# Mutating a minibinder against a peptidase M15A domain

The surface this binder covers is part helix and part strand. The helices offer a hydrophobic patch bordered by charged side chains, and the neighboring strands add more nonpolar surface, a lysine and a glutamine. The target is the peptidase M15A C-terminal domain-containing protein from Prevotella ruminicola, and the 81-residue binder meets it mainly with its second and third helices.

Target sequence: MLEEFTRSKYPEVYNIPSHEVIANLKRLCEWLEVLRKRYNDKYGEGEDPIRINSGYRSPQLNRKVGGAPTSNHLTGCAVDIRTNGMEQAIEYAAILIAYANESAQDYDELLIEKNRYGAVWLHFAVRPKDNRRKVAFIQA

Starting binder: MFLERIKELERAKERLKNNPNIDSEEKDFLYETLEVFLLIFKNIFEEGDEEKFISNEQAKEFIKTAKKFIKKAEKLLEENQ

Folding the sequences together gives this model.
Amino acid sequence: MLEEFTRSKYPEVYNIPSHEVIANLKRLCEWLEVLRKRYNDKYGEGEDPIRINSGYRSPQLNRKVGGAPTSNHLTGCAVDIRTNGMEQAIEYAAILIAYANESAQDYDELLIEKNRYGAVWLHFAVRPKDNRRKVAFIQA
Amino acid sequence: MFLERIKELERAKERLKNNPNIDSEEKDFLYETLEVFLLIFKNIFEEGDEEKFISNEQAKEFIKTAKKFIKKAEKLLEENQ
């Protein structure tokens, strides 16, 4: 799980997290394990994995991929979760929001994003504090 | 277009909440999916004519998906009358 959050398509780019970033990623892992279990309990016949397109981005990597300078990915607070479409993105969002409410926790961002090629993913972010519970649809 | 969807979503949510005959786990899940759509549609509606505009073409698939979830809720309600 943690290794999936730090993977990079750019082997020449240094992308090793600090201890603070690792703590943030572990917090995200707890949310993603809840998501995996609940989704599989409803729709899976077994152990369907939660697939990560992007997690922690060092400043160097973030610039290379054109990420915003204020991105939650820079601190290990965000993950981009691959989906097989808009329906799954909504289902994932519903599970995460329900968990937030049941556990009296806040998330910072829950963004359903779609690019011009039709790919849909869920950007999910949790900070150690000052979480905004922002929910939106973003067309790239 | 978004206002009509918001009204439909709010109506479906209320019907799910008030039906004592539906298994609570499935009801709660569908209720929350409709809530996700409401959060997003209200955000789009409030911003659509001011600073950030999302075209009907850009939103088309999202609206289509919302209609599918409304139909799922309606089917569950019909099956449990």

Every structure here is a model, and every binding outcome is a prediction, not a measurement. Each step mutates the baseline, meaning the best design so far, and is compared with it. Mutations are always in the binder, and target residues are identified as such.

## Step 1: E32K and K68E

With E32K and K68E, predicted affinity falls far below the baseline, and both are dropped. In the baseline, E32 on helix 2 lies against target A94, I97 and A98, while K68 on helix 3 forms a salt bridge with target E87. The variant cannot be placed reliably on the target. Putting a glutamate beside target E87 plausibly turns attraction into repulsion, but either charge reversal could be responsible.

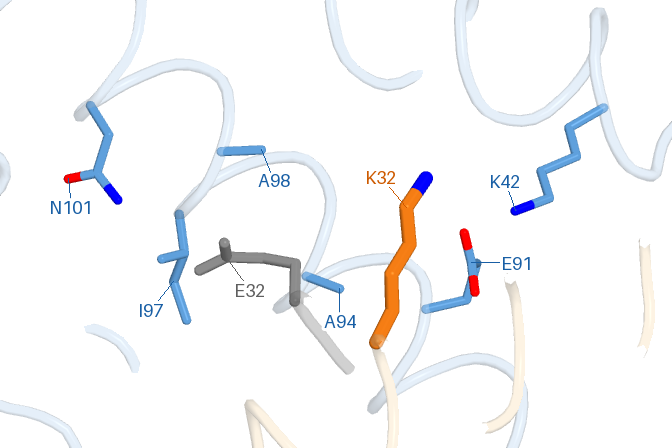
E32K near target A94, I97 and A98, with the old side chain in gray, the new one in orange and target residues in blue. Here and below, any dashes link polar atoms that lie close in one sampled model; some don't hold up in repeat predictions, and the text doesn't count them.

## Step 2: F37Y

Put simply, F37Y is predicted to make the binder stick much less tightly, so the baseline stands. F37, on helix 2, rests against target I90, and with tyrosine there the model finds no convincing complex. The only addition is a hydroxyl, which suggests that this spot lacks either room or a partner for a polar group.

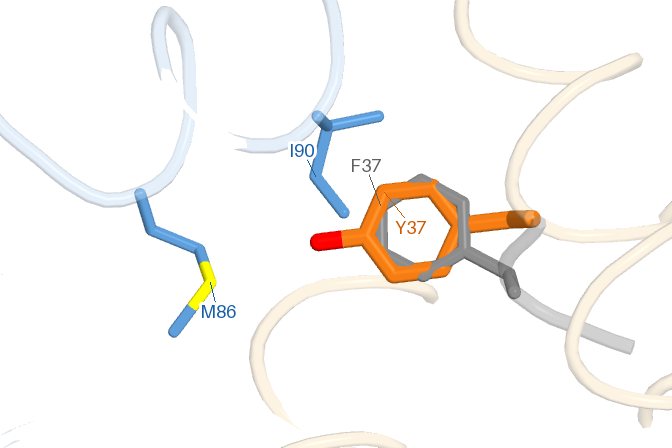
F37Y with target M86 and I90.

## Step 3: V36T and E61L

Carrying V36T and E61L, the modeled complex appears less stable, and neither is kept. On helix 2, threonine retains valine's contacts with target A93 and A94 and also reaches I90. On helix 3, leucine trades E61's salt bridge with target K114 for packing against that lysine and target M86. Nearby contacts shift, including a new salt bridge from binder K72 to target E91. The cost may come from a hydroxyl on a nonpolar patch, the lost charge pair, or both.

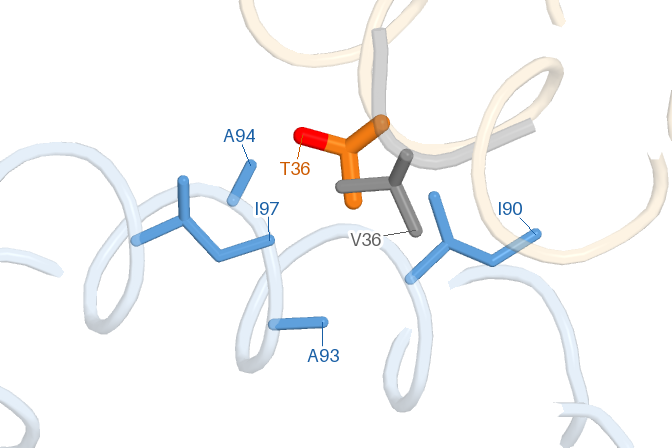
V36T with target I90, A93, A94 and I97.

## Step 4: F69A

Judged against the baseline, F69A gives far weaker predicted binding and is discarded. The F69 ring on helix 3 spreads across target E87, I90 and E91. Alanine makes no lasting contact, and binder T33 also loses touch with target I90. The ring probably both covers surface and supports the packing around it.

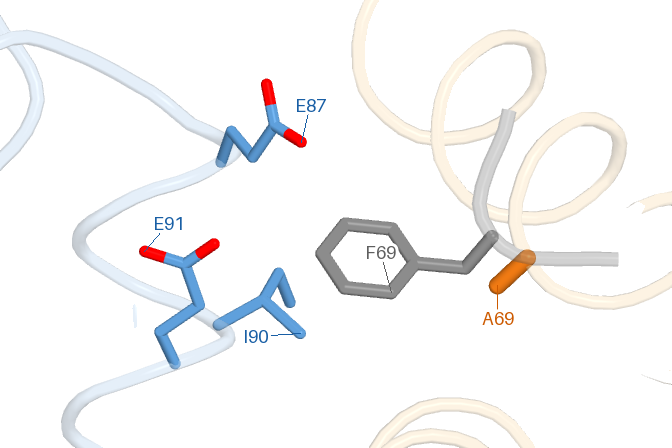
F69A with target E87, I90 and E91.

## Step 5: F29T and F69R

F29T and F69R together hurt computed binding badly, so the baseline is unchanged. F29, on helix 2, nestles among target K42, Y43, E91 and I95. Both it and F69 give way to polar residues, and no dependable binding mode emerges. Arginine might seem suited to target E87 and E91, but any attraction apparently cannot offset the loss of both rings.

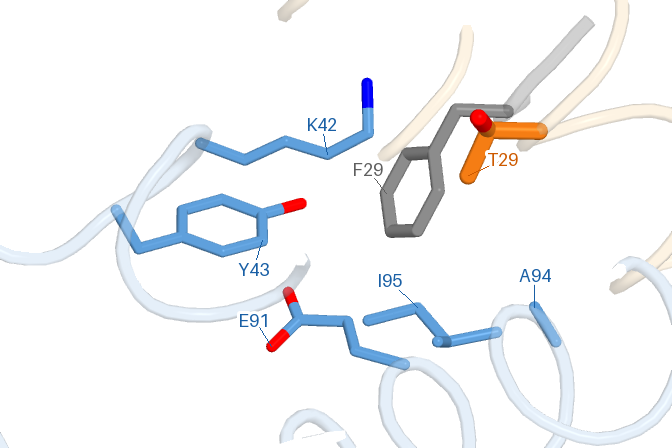
F29T, with the variant laid onto the earlier design's pose, near target K42, Y43, E91 and I95.

## Step 6: F69L

Predicted affinity with F69L is greatly diminished, and phenylalanine stays. The model can no longer settle the binder on the target. Leucine is hydrophobic too, but smaller and branched, so covering target E87, I90 and E91 seems to require the size or flat shape of a ring.

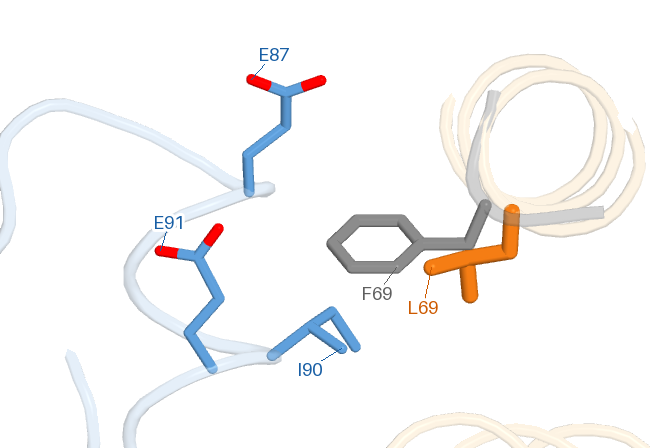
F69L, with the variant laid onto the earlier design's pose, near target E87, I90 and E91.

## Step 7: E25K and E61G

E25K and E61G are expected to loosen the binder's hold, and neither goes forward. E25, on helix 2, only grazes target K42, and lysine makes no steady contact. Glycine at 61 gives up the salt bridge with target K114 and also tends to destabilize helices. That makes E61G the likelier cause, although it is not tested alone.

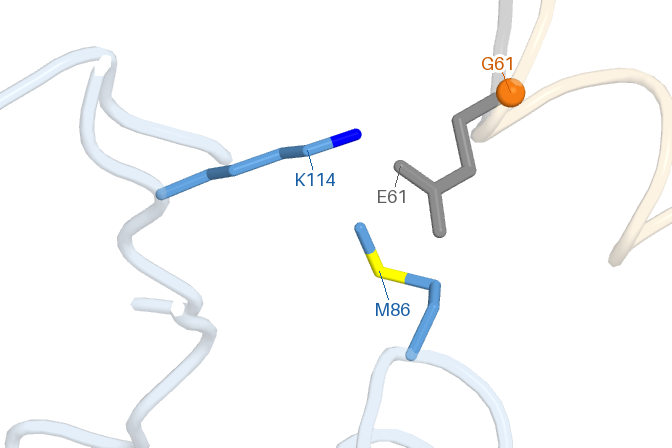
E61G with target M86 and K114.

## Step 8: F29Y and T65D

With F29Y and T65D, the predicted complex looks far less stable, so both are set aside. T65, on helix 3, ordinarily packs against target M86 and E87, but this variant has no trustworthy bound structure. Aspartate would bring negative charge close to target E87, while tyrosine adds a hydroxyl to the snug site around F29. Either could contribute.

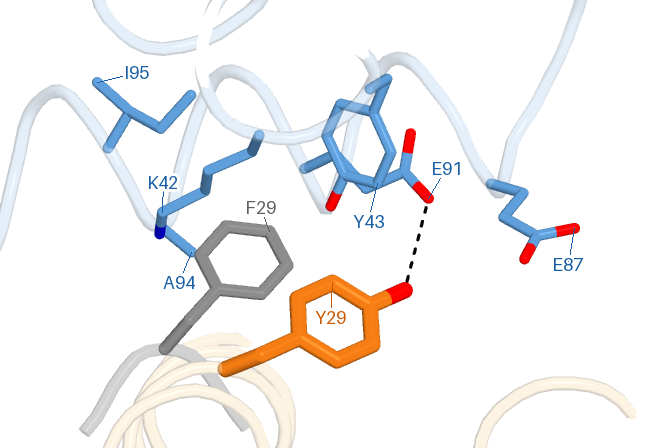
F29Y with target K42, Y43, E91 and I95.

## Step 9: E25K and F69Y

Against the baseline, E25K and F69Y bring essentially no change in predicted binding and are not adopted. K25 skims target K42, as glutamate did. Y69 hydrogen-bonds to target E91 in place of phenylalanine's broader packing, while other contacts come and go, including a new hydrogen bond from binder N56 to target Q139. Tyrosine may be tolerated because it preserves the ring and finds a partner for its hydroxyl.

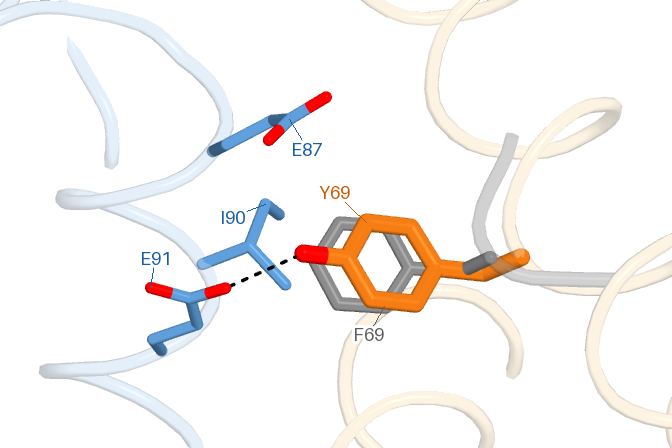
F69Y with target E87, I90 and E91.

## Step 10: T33V and K68H

T33V and K68H hurt modeled binding and are left behind. T33, on helix 2, touches target I90 and A94, whereas valine touches only I90. Histidine at 68 reduces the salt bridge with target E87 to a hydrogen bond, and binder F69 slips off target I90. Thinner packing and a weaker charge interaction are both plausible causes.

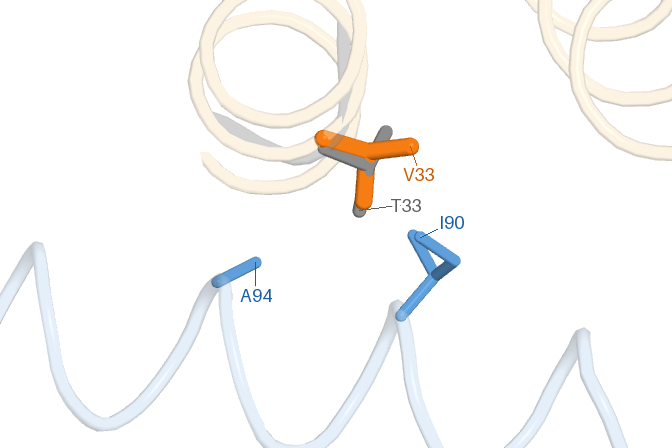
T33V with target I90 and A94.

## Step 11: F29E and I40F

Predicted affinity declines with F29E and I40F, so the baseline holds. E29 merely brushes target K42 and Y43. On helix 2, F40 keeps isoleucine's contacts with target V135, A136 and F137 and extends to L110 and I112. Binder E32 now pairs with target K42 but sits near the like-charged target E102, and binder T33 and F69 both leave target I90. Extra packing on the strands does not appear to make up for the losses on the helices.

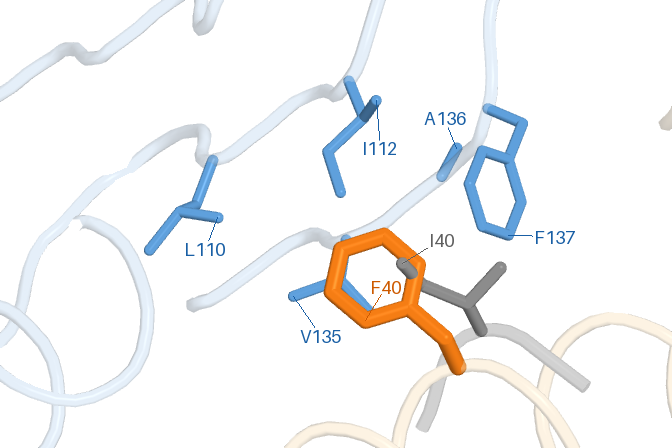
I40F with target L110, I112, V135, A136 and F137.

## Step 12: E32N

E32N is predicted to make the binder stick more tightly, and it becomes the new baseline. Glutamate lay along target A94, I97 and A98, while the shorter asparagine touches only A94. Binder Q58 gains a hydrogen bond to target K114, though binder I40 and T65 lose some packing. The contacts alone do not explain the gain. One possibility is that a neutral side chain costs less to shield from water against this nonpolar surface.

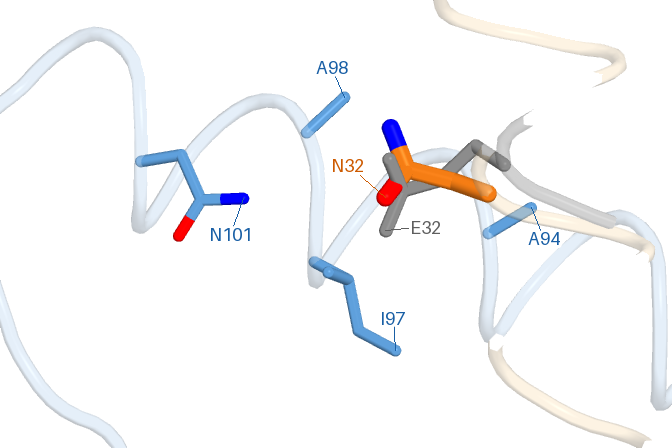
E32N with target A94, I97, A98 and N101.

## Step 13: F29Y and F53M

Carrying F29Y and F53M, the modeled complex appears less stable than the new baseline, and both are dropped. Y29 hydrogen-bonds to target Y43 and E91 but gives up phenylalanine's packing on target E91, A94 and I95. In a binder loop, position 53 loses its glancing contact with target Q139. Binder Q58's bond to target K114 and F69's contact with target E91 also disappear. The new hydrogen bonds may not repay the lost packing, though F53M could share the blame.

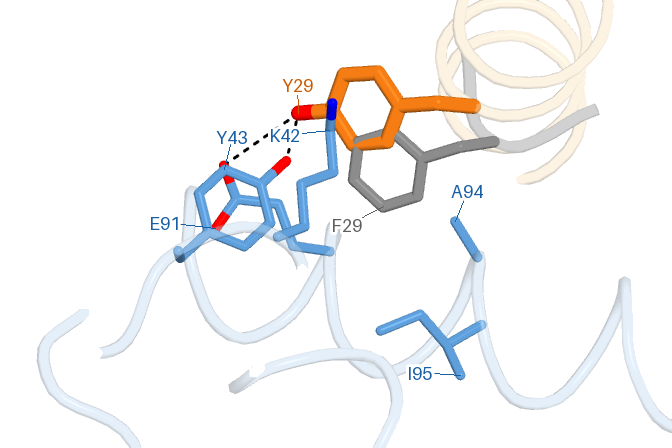
F29Y with target K42, Y43, E91, A94 and I95.

## Step 14: Q58S and F62L

Judged against the baseline, Q58S and F62L confer improved predicted binding, and both join E32N. On helix 3, serine keeps glutamine's hydrogen bond to target K114 and its contact with target F137, and turns packing on target Q139 into a hydrogen bond. Leucine at 62 still touches target M86 and F137. Binder E61 and T65 now reach target M86, and binder E26 forms a salt bridge with target K42. Smaller side chains may let the helix seat better, but the credit belongs to the pair.

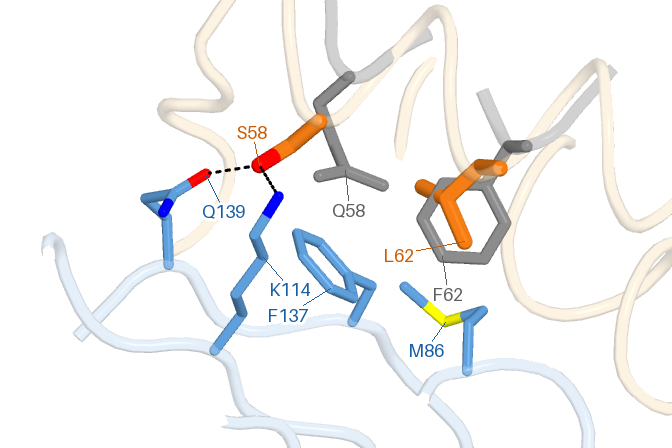
Q58S and F62L with target M86, K114, F137 and Q139.

## Step 15: N19R and I54V

N19R and I54V neither help nor hurt computed binding, so the baseline remains. Both lie in loops. Position 19 has no stable target contact with either side chain, and valine at 54 rests on target F137 just as isoleucine did. The extra carbon of isoleucine seems dispensable.

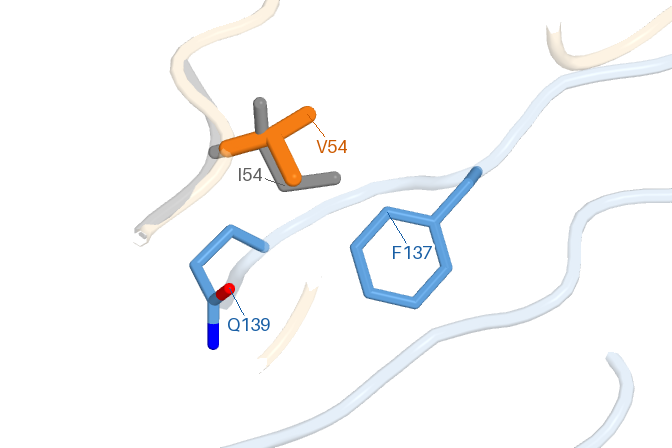
I54V with target F137 and Q139.

## Step 16: I40K and S55H

With I40K and S55H, predicted affinity drops sharply, and neither is retained. In the baseline, I40 packs against target A136 and F137, and the loop residue S55 hydrogen-bonds to target Q139. The variant yields no credible bound arrangement. Burying a lysine against hydrophobic strands is probably costly, and histidine may also disrupt the loop's hydrogen bond.

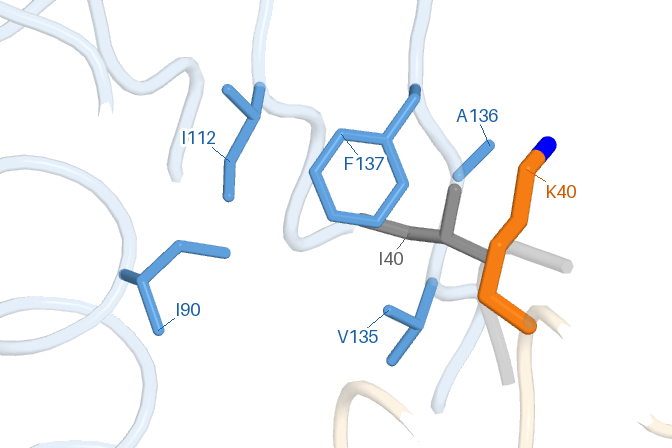
I40K with target I90, I112, V135, A136 and F137.

## Step 17: V36M and S55N

V36M and S55N are expected to weaken the binder's grip, so the baseline is kept. Methionine reaches beyond valine's partners, target I90 and A93, to target I97, L110, I112 and V135. Asparagine at 55 loses the hydrogen bond to target Q139, which binder N56 picks up. Meanwhile binder T33 leaves target A94, and binder I54 leaves target F137. The longer methionine may crowd the interface, or the loop change may be at fault.

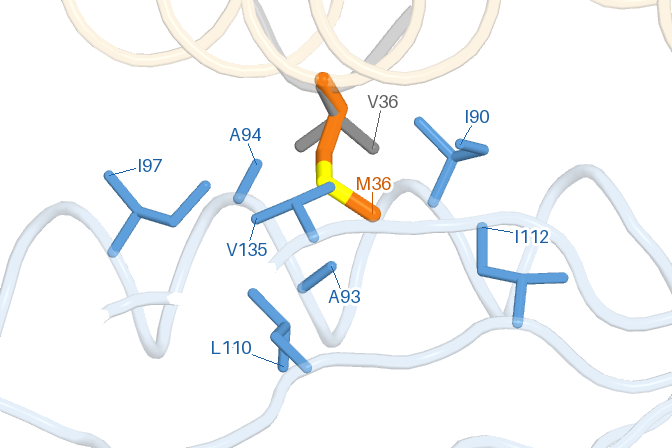
V36M with target I90, A93, I97, L110, I112 and V135.

## Step 18: K52V

Carrying K52V, the modeled complex appears about as stable as the baseline, and the mutation is not taken up. Neither side chain at this loop position holds a contact with the target. Binder S55 gains a backbone hydrogen bond to target Q139 while S58 loses its bond to target K114, changes that may roughly cancel.

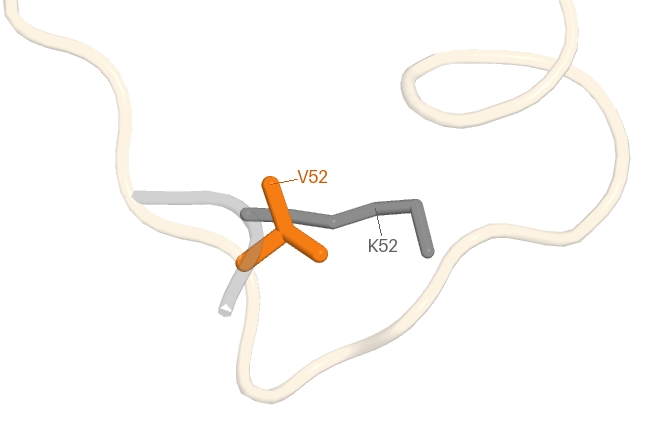
K52V, with no target residue close enough to be drawn.

## The best design and what the target asks for

The best design comes from step 14 and carries E32N, Q58S and F62L. It is predicted to bind far better than the starting binder, and its modeled interface is a confident one.

Final binder: MFLERIKELERAKERLKNNPNIDSEEKDFLYNTLEVFLLIFKNIFEEGDEEKFISNESAKELIKTAKKFIKKAEKLLEENQ

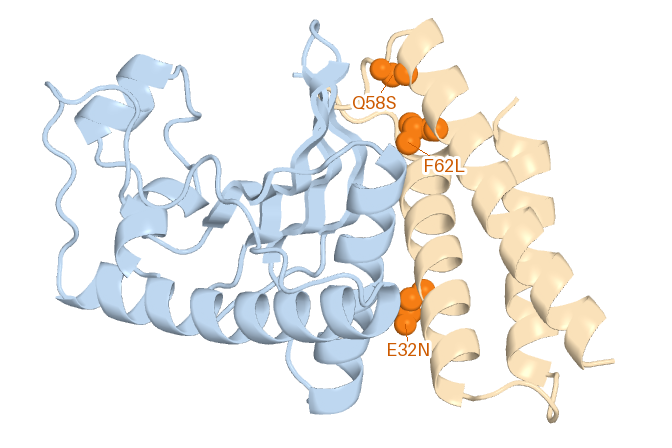
The whole final complex, with the target in pale blue, the binder in pale orange and side chains that differ from the start as orange spheres.

The predictions favor a hydrophobic core on the target's helices, around I90, A94 and I95. Single mutations make the clearest case for phenylalanine at binder position 37 and an aromatic ring at 69, where tyrosine also appears acceptable. Paired mutations support keeping F29, T33 and V36. Neutral asparagine is preferred to glutamate at 32.

On the target's strands, the models favor nonpolar side chains at binder positions 39, 40 and 54, against target V135, A136 and F137. Serines at 55 and 58 supply hydrogen bonds to target Q139, with S58 also reaching K114, and S58 is favored together with L62. Around the edge, the best design matches charges: binder E26 with target K42, E61 with target K114, and K68 and K72 with target E87.

The predictions argue against removing the ring at 69 or adding a hydroxyl at 37. Less directly, they warn against acidic residues near target E87, charges in the hydrophobic core, and giving up the salt bridge at 61. They also give no reason to add bulk just to touch more of the target, since the variants with larger residues at 36 or 40 all fare worse.